# Designing an antibody Fv against a DUF4143 domain protein

The target was a DUF4143 domain-containing protein from Prevotellaceae, possibly one domain of a longer chain. The site combined helix, strand and loop surfaces. All structures and outcomes here were computed, and none was measured.

Target sequence: MGKPRQNTWYGLAFERICMLHIPQIKKRLGIEQIYTEYYSWRSKCSTPAAQIDLLIERADHLINLCEIKYSQSPYTITKEEELHIRTRMADFVEETGVRHGILPTLITTFGIRPNAHSAIAQVQLTMDDLFDDMG

Starting Fv: VH: EVKLEESGGGLVQPGGSMKLSCVASGFTSKNRYINWVRQSPEKGLEWVAEIDLRGYGGVTYYAESVKGRFTISSDKSKRSVYLQMNNLRAEDTGIYFCSLPHGYKHYWGQGTLVTVSS VL: QAVVTQESALTTSPGETVTLTCRSSTGAITEYSSVNWVQEKPDHLFTGLIGGMNTRNPGVPARFSGSLIGDKAALTITGAQTDDEAIYFCALLYNGQYVFGGGTKLTVL

In silico complex, binder last:
């Protein structure tokens, strides 16, 4: 059950769990009372094509740009991952024309290990946050 | 490269009507918002109206000071946006600009002067 | 009702670094707030400079930069030039509406 192919399936399952728990994500973000729309996005122009699995577009003119990462321990953000996130944000804004402020939001299983690159995770959620009371 | 050109301003009596035009060159299907903004000595820069072109028929928004009197509209085939101004008042006097925010970029026209005076 | 506050006037000299600020009455401006800086030159010529806090519009010289200083947005001109003499507005987006500051008149002597 812990073989490499099973760990890949746990990553896909975590992504699905996040998509099924948008109300709990909104509660943890403190935006339950705000109209929101959520969607995924794939670039039509960038090379390689950028993809964002979850965006939460908010009536207060912010967008949570969510990166969902499964790991068996606290997630480490590398220099390359920080650059990749910043590039995705720029591509998204350029292609869609949205004028919202963008909040990079990392949703991880066990949180983020602090390092020189972890400041990009301005908003952080964990798997435990997804199972908060729905009321 | 977006370029915006306003026209249609001039002198009008209080209670009169006027229609402003904004022609956008370099405008594509990716562009979403076009605004009217006005400048006056008393109020400085003031947002007036917006059309969001990604909805069917375009969704429109208005400043409270012009709601019910002004109507923003578009003609996609002419790459144009219009501001119909009715029941004009002296406080509507100013230079009217169309502007196009696209992401973090913001394009401005040269403005057209509207003077409401008897 | 949101109020956006800017310095009314600042004076600098060619080659100097000058910083203009923008504050909101409705709370702190953050690194991820959507802040726009616009330059007005004579005959009401408006040019977008900076958006999304720190992104330059096309054709804007690199001496213009946007940043966050404490709870305020800032426009910094590094190595001011005489033709940077202008009025600079910041704009914030509240409830789908732009709210403009009163503008800062920058004099370059």
């Amino acid at each position: 059950m812990g073989k490499p192919r099973q760990n890949t399936w746990y990553g896909l399952a975590f992504e699905r769990i996040c998509m099924l728990h948008i109300p709990q994500i909104k509660k943890r973000l403190g935006i339950e009372q705000i109209y929101t729309e959520y969607y995924s996005w794939r670039s039509k122009c960038s090379t390689p094509a950028a993809q964002i699995d979850l965006l939460i577009e908010r009536a207060d003119h912010l967008i949570n740009l969510c990166e969902i990462k499964y790991s068996q321990s606290p997630y480490t953000i590398t220099k390359e991952e920080e650059l990749h996130i910043r590039t995705r944000m720029a591509d998204f804004v350029e292609e869609t024309g949205v004028r919202h402020g963008i909040l990079p939001t990392l949703i991880t299983t066990f949180g983020i290990r602090p390092n020189a690159h972890s400041a990009i995770a301005q908003v952080q959620l964990t798997m435990d946050d997804l199972f908060d009371d729905m009321g | 490269e977006v370029k915006l050109e306003e026209s249609g301003g001039g002198l009008v009596q209080p209670g009169g009507s006027m229609k402003l035009s904004c022609v956008a060159s370099g405008f594509t299907s990716k562009n979403r918002y076009i605004n009217w903004v006005r400048q006056s000595p008393e109020k400085g820069l003031e947002w007036v109206a917006e059309i969001d072109l990604r909805g069917y028929g375009g969704v429109t928004y208005y400043a409270e000071s012009v709601k019910g009197r002004f109507t923003i509209s578009s003609d996609k085939s002419k790459r144009s946006v219009y501001l119909q101004m009715n029941n004009l008042r002296a406080e509507d006097t100013g230079i009217y600009f169309c502007s196009l925010p696209h992401g973090y970029k913001h394009y401005w026209g040269q403005g057209t002067l509207v003077t409401v005076s008897s | 009702q949101a109020v956006v506050t800017q310095e009314s006037a600042l004076t600098t000299s060619p080659g100097e670094t000058v910083t203009l600020t923008c504050r909101s009455s409705t709370g702190a401006i953050t690194e991820y707030s959507s802040v726009n800086w616009v330059q007005e030159k004579p005959d009401h010529l408006f040019t977008g400079l900076i958006g999304g806090m720190n992104t330059r519009n096309p054709g804007v010289p690199a001496r213009f930069s946007g940043s966050l200083i404490g709870d305020k947005a800032a426009l910094t001109i590094t190595g001011a030039q005489t033709d940077d003499e202008a009025i600079y507005f910041c704009a914030l987006l509240y409830n789908g509406q732009y709210v403009f500051g009163g503008g800062t008149k920058l004099t370059v002597l």

Numbering is sequential along each chain. Binder residues are marked VH or VL, and unmarked residues belong to the target. Each round mutated the working design, the best so far, and was compared with it.

## Round 1

VH Tyr33 to Glu changed a CDR-H1 ring that lay against Arg99, and VL Ser33 to Met changed a residue with no stable contact. Predicted binding was much worse. The variant could not be placed reliably; losing the ring beside Arg99 may have contributed.

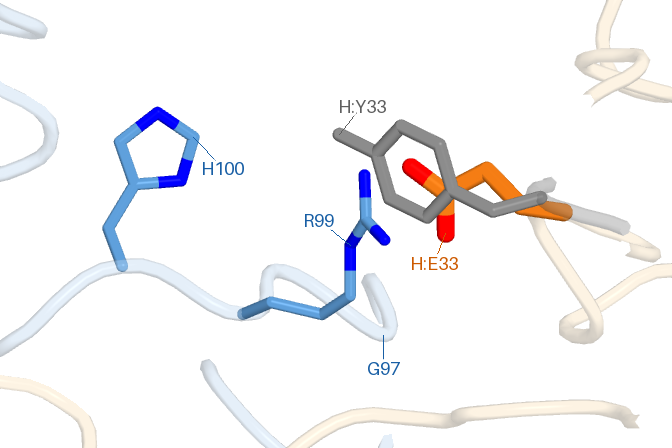
VH Tyr33 to Glu near Arg99, with the old side chain gray, the new one orange and target residues blue. The close-ups each come from a single predicted structure, whose polar contacts are dashed; the discussion ignores those that don't recur across predictions.

## Round 2

The mutations were VH Glu50 to Lys, VH Pro101 to Ala and VL Tyr32 to Pro. The glutamate had formed a salt bridge with Arg99, the proline had grazed it, and the tyrosine had covered Leu103, Pro104 and Gln122. The variant was predicted to bind far worse. Its position was uncertain, but charge reversal beside Arg99 and loss of the ring were plausible causes.

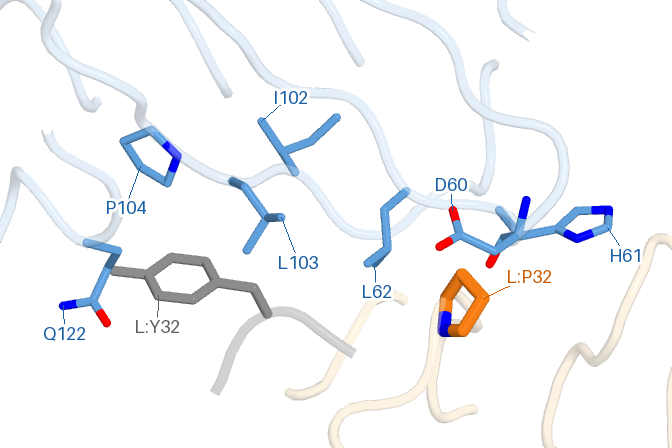
VL Tyr32 to Pro, overlaid on the earlier pose, near Leu103, Pro104 and Gln122.

## Round 3

VH Arg32 to His replaced a residue brushing Glu57 and Val98. VL Gly96 to Asn altered a CDR-L3 position whose backbone hydrogen-bonded to His61. Predicted binding improved, and this became the working design.

VL Asn96 kept that bond and added packing against His61, while VH His32 made no lasting contact. VH Asn31 gained contacts with Glu95 and Thr96, and VL Tyr98 a hydrogen bond to Arg99, so the benefit may have been distributed.

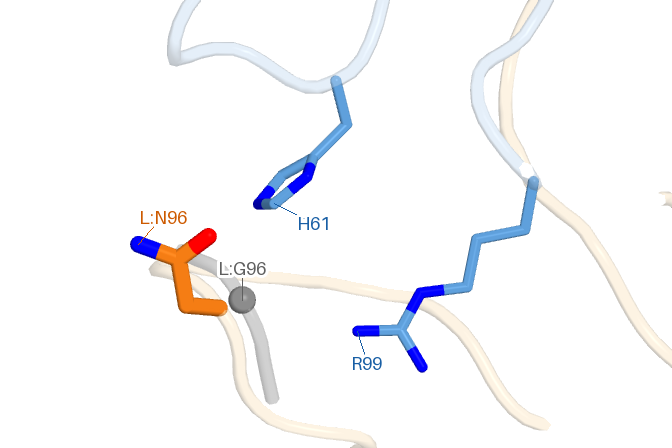
VL Gly96 to Asn beside His61 and Arg99.

## Round 4

VL Tyr32 to Lys removed the ring on Leu103 and Gln122, and VL Asn96 to Asp charged the residue against His61. The pair was predicted to bind worse. The lysine reached Leu62 but sat near Arg58, probably causing repulsion, and the aspartate scarcely met His61.

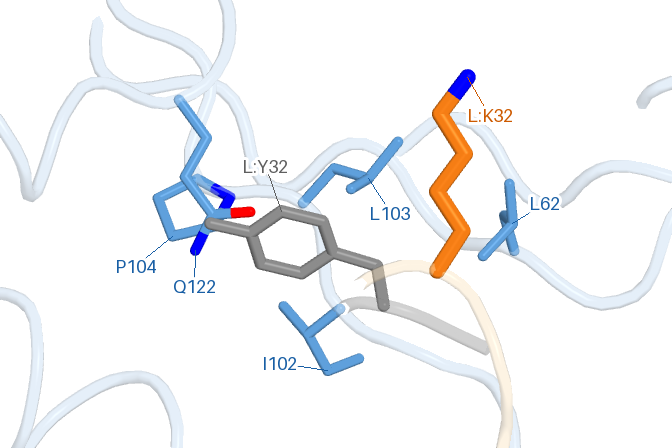
VL Tyr32 to Lys near Leu62, Leu103 and Gln122.

## Round 5

VH Asn31 had hydrogen-bonded to the Glu95 backbone and touched Thr96, while VL Asn96 held His61. With VH Asn31 to Ser and VL Asn96 to Ile, predicted binding worsened. The serine lost its contacts, and the isoleucine touched His61 without the backbone bond. The Fv shifted, and its new contacts apparently did not offset further hydrogen bonds lost from CDR-H3.

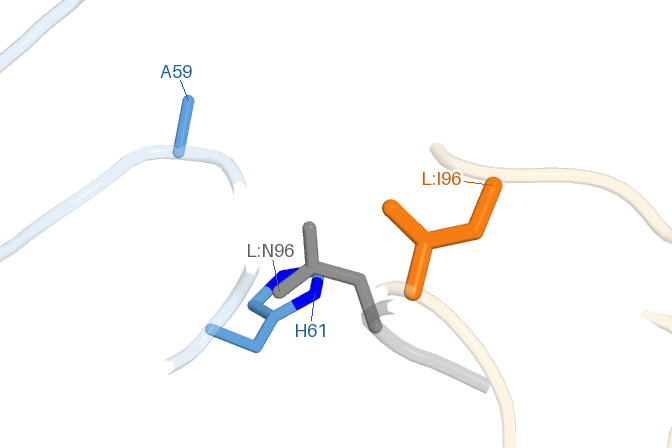
VL Asn96 to Ile near Ala59 and His61, with the old binder overlaid on the new pose.

## Round 6

VL Leu93 to Phe and VL Tyr98 to Leu changed two residues packed against Arg99. The leucine had also touched His61, and the tyrosine had hydrogen-bonded to Arg99. The model predicted much worse binding. VL Phe93 kept both neighbors, but VL Leu98 lost contact, as did VH Asn31. A looser enclosure of Arg99 may have been responsible.

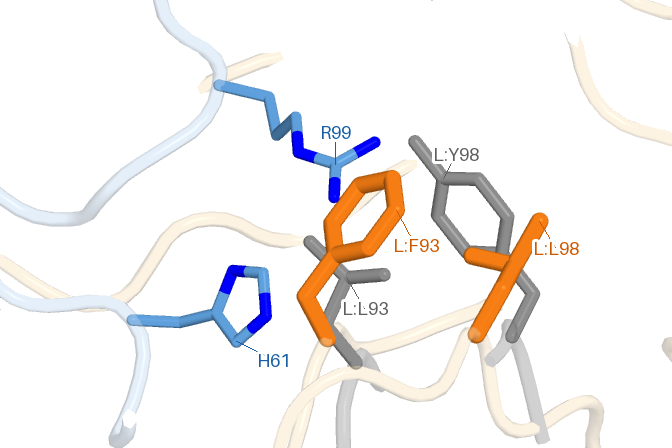
VL Leu93 to Phe and VL Tyr98 to Leu around His61 and Arg99.

## Round 7

This round combined VH Pro101 to Glu, VH His102 to Thr and VL Tyr32 to Phe. The old residues had touched, respectively, Arg99, Glu94 and Gly97, and Leu103 and Gln122. The variant was predicted to bind better and became the working design.

VH Glu101 added a second salt bridge to Arg99, a likely contributor, though never tested alone. VL Phe32 gave up the hydrogen bond to Gln122 but extended its packing to Ile102. VH Thr102 only skimmed Gly97.

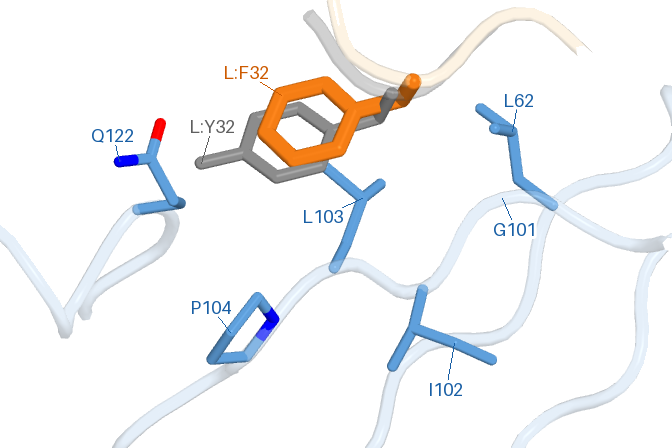
VL Tyr32 to Phe near Ile102, Leu103 and Gln122.

## Round 8

VH Tyr104 to Arg replaced a ring spanning Val93, Arg99 and His100, and VL Leu93 to Met changed a neighbor of His61 and Arg99. Predicted binding fell sharply. The methionine preserved its contacts. The arginine kept Val93 and a hydrogen bond to the His100 backbone but no longer packed against Arg99 or His100, suggesting that the ring mattered.

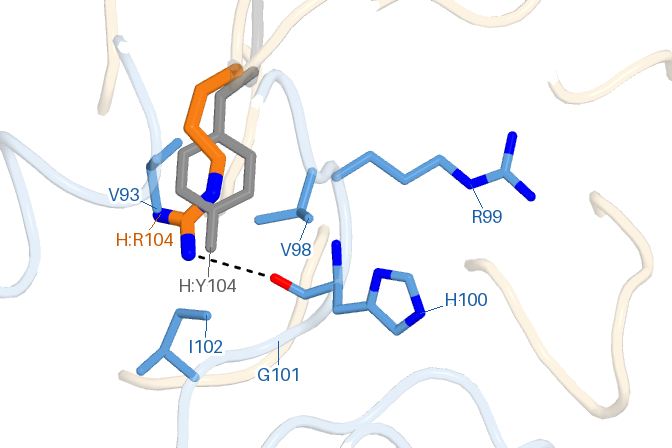
VH Tyr104 to Arg near Val93, Arg99 and His100.

## Round 9

VH Asn31 to Tyr changed the contact with Glu95 and Thr96, and VL Tyr94 to Leu a marginal contact with His61. This pair was predicted to bind far worse. The new tyrosine still met Thr96, but the hydrogen bond to Glu95 disappeared, as did that between VL Asn96 and His61. These losses may explain only part of the drop.

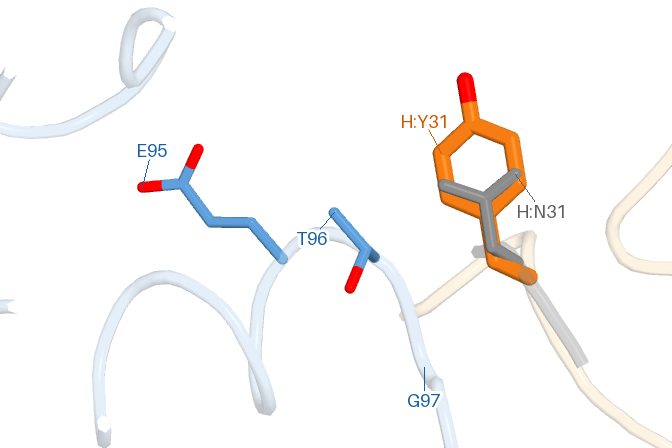
VH Asn31 to Tyr beside Glu95 and Thr96.

## Round 10

VH Glu101 to Gln neutralized a partner of Arg99. VH Gly103 to Leu and VL Asn96 to Ser changed residues whose backbones bonded to Gly97 and His61, respectively. Much worse binding was predicted, with no dependable pose. Charge loss or crowding near Gly97 could have been the cause.

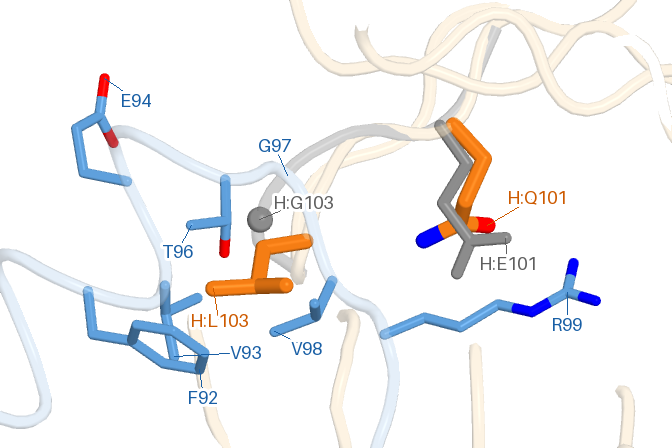
VH Gly103 to Leu and VH Glu101 to Gln, overlaid on the earlier pose, near Gly97 and Arg99.

## Round 11

The mutations were VL Ser34 to Met, VL Leu93 to Gly and VL Asn96 to Asp. The serine had hydrogen-bonded to the Arg99 backbone, the leucine had touched His61 and Arg99, and the asparagine had held His61. The variant was predicted to bind worse. The glycine made no contact, while the methionine packed against His61 and Arg99, perhaps an incomplete substitute. The aspartate hydrogen-bonded to His61.

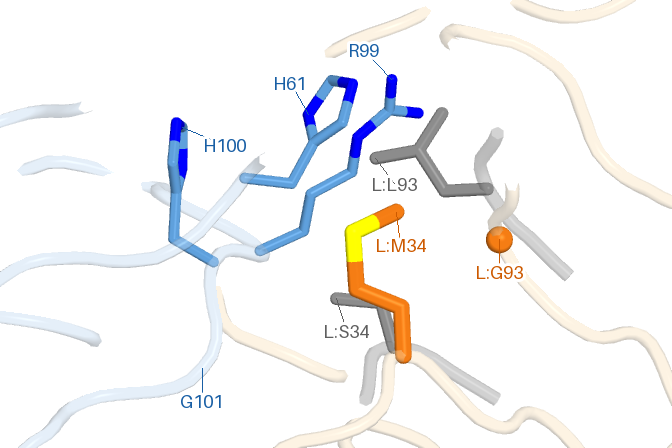
VL Ser34 to Met and VL Leu93 to Gly near His61 and Arg99.

## Round 12

VH Gly103 to Ser, VL Glu31 to Thr and VL Ser34 to Gln altered residues bonded to Gly97, grazing Gln122 and bonded to Arg99, respectively. Predicted binding was essentially unchanged, and the working design stayed.

VH Ser103 kept the Gly97 bond and added others to the Val93 and Glu94 backbones, so a small side chain seemed to fit. VL Gln34 bonded to the His61 backbone instead, and VL Phe32 traded Ile102 and Gln122 for Leu62. Gains and losses may have cancelled.

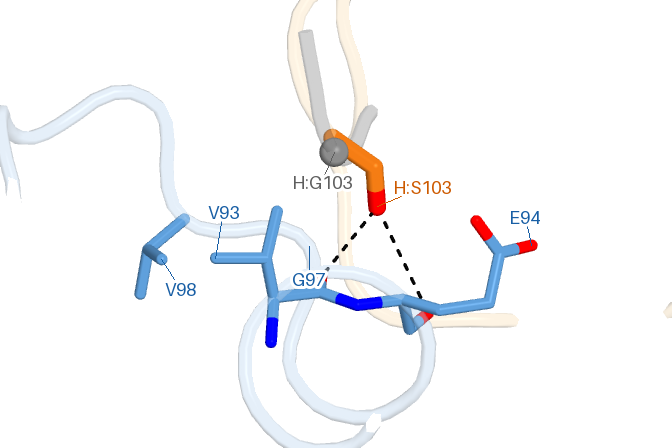
VH Gly103 to Ser near Val93, Glu94 and Gly97.

## Round 13

VH Tyr104 to Leu, VL Ser34 to Asp and VL Leu93 to Phe changed three residues that all contacted Arg99. The result was predicted to bind much worse. No trustworthy pose emerged, though the outcome again fitted a role for the VH Tyr104 ring.

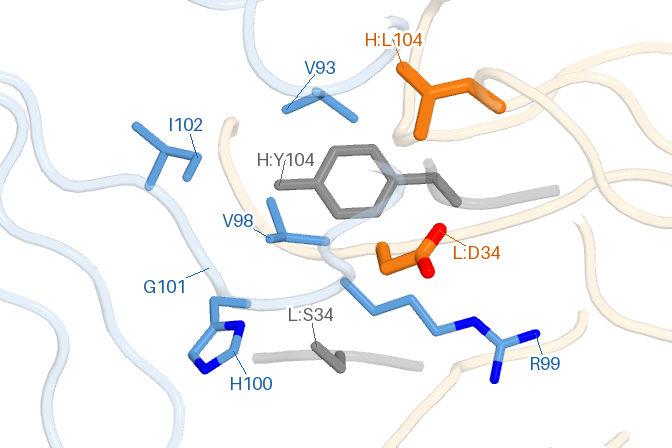
VH Tyr104 to Leu and VL Ser34 to Asp around Arg99 and His100.

## Round 14

VH Lys30 to Glu changed a residue without stable contacts, VH Arg54 to Tyr removed a salt bridge to Glu57, and VL Phe32 to Ile replaced the ring on Ile102, Leu103 and Gln122. Predicted binding dropped steeply. The complex could not be modelled confidently, but losing the bridge or the ring may have mattered.

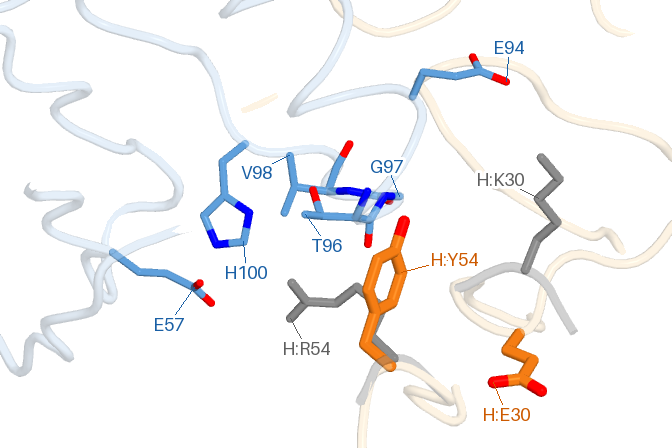
VH Arg54 to Tyr and VH Lys30 to Glu, overlaid on the earlier pose, near Glu57 and Val98.

## Round 15

VH Glu50 to Leu removed one salt bridge to Arg99, and VL Asn96 to Thr changed the residue bonded to His61. The pair was predicted to bind better and was carried forward.

VH Leu50 packed against Arg99, which gained a hydrogen bond from VH Asn35. VL Thr96 touched Asp60 and His61, and its backbone bonded to Arg99. With VH Glu101 supplying a countercharge, the second acid may have been dispensable, although neither mutation was isolated.

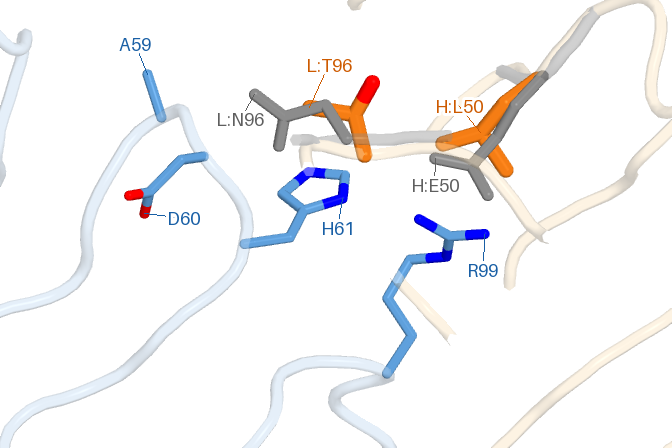
VL Asn96 to Thr and VH Glu50 to Leu near Asp60, His61 and Arg99, with the old binder overlaid on the new pose.

## Round 16

VH Gly103 to Tyr enlarged the residue bonded to Gly97, and VL Tyr98 to Arg changed one now only brushing Arg99. The model predicted far worse binding and gave no reliable pose. Crowding at Gly97 and repulsion from Arg99 were both plausible.

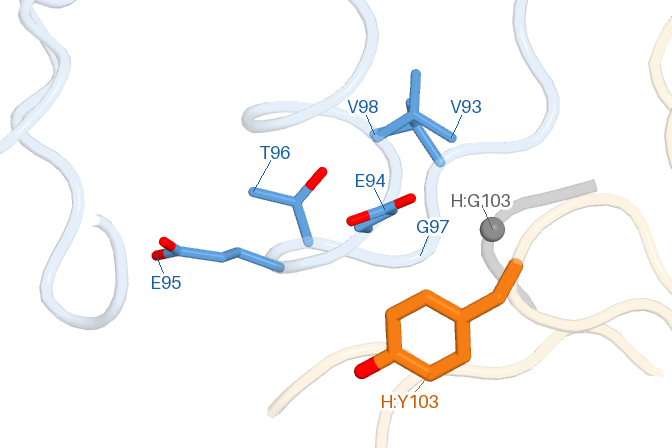
VH Gly103 to Tyr near Val93, Glu94 and Gly97.

## What the predictions favor

The best design came from round 15 and was predicted to bind far better than the start, with a confidently modelled interface. It carried VH His32, VH Leu50, VH Glu101, VH Thr102, VL Phe32 and VL Thr96.

Final Fv: VH: EVKLEESGGGLVQPGGSMKLSCVASGFTSKNHYINWVRQSPEKGLEWVALIDLRGYGGVTYYAESVKGRFTISSDKSKRSVYLQMNNLRAEDTGIYFCSLETGYKHYWGQGTLVTVSS VL: QAVVTQESALTTSPGETVTLTCRSSTGAITEFSSVNWVQEKPDHLFTGLIGGMNTRNPGVPARFSGSLIGDKAALTITGAQTDDEAIYFCALLYNTQYVFGGGTKLTVL

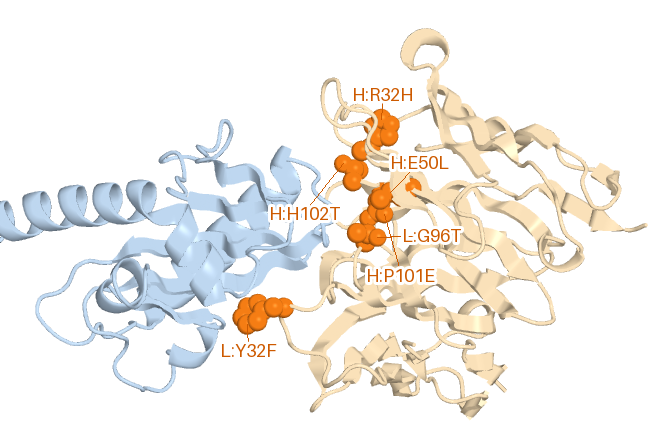
The final complex, with the target pale blue, the binder pale orange and side chains differing from the start as orange spheres.

The predictions favor enclosing Arg99 with one acid, VH Glu101, and with packing from VH Tyr33, VH Leu50, VH Tyr104 and VL Leu93. They favor glycine or serine at VH 103 beside Gly97, and an aromatic ring at VL 32, which ended against Met89, Pro104, Ile120 and Gln122. Neutral polar residues suited the edges: VH Asn31 by Thr96, and asparagine or threonine at VL 96 by His61. VH Arg54, VH Lys105 and VL Glu31 supplied outer salt bridges to Glu57, Glu94 and Arg86.

The predictions argue against positive charge near Arg99 or Arg58, bulk at VH 103, aspartate at VL 96 and removal of the interface rings. Because mutations always came in groups, each of these preferences remains an inference.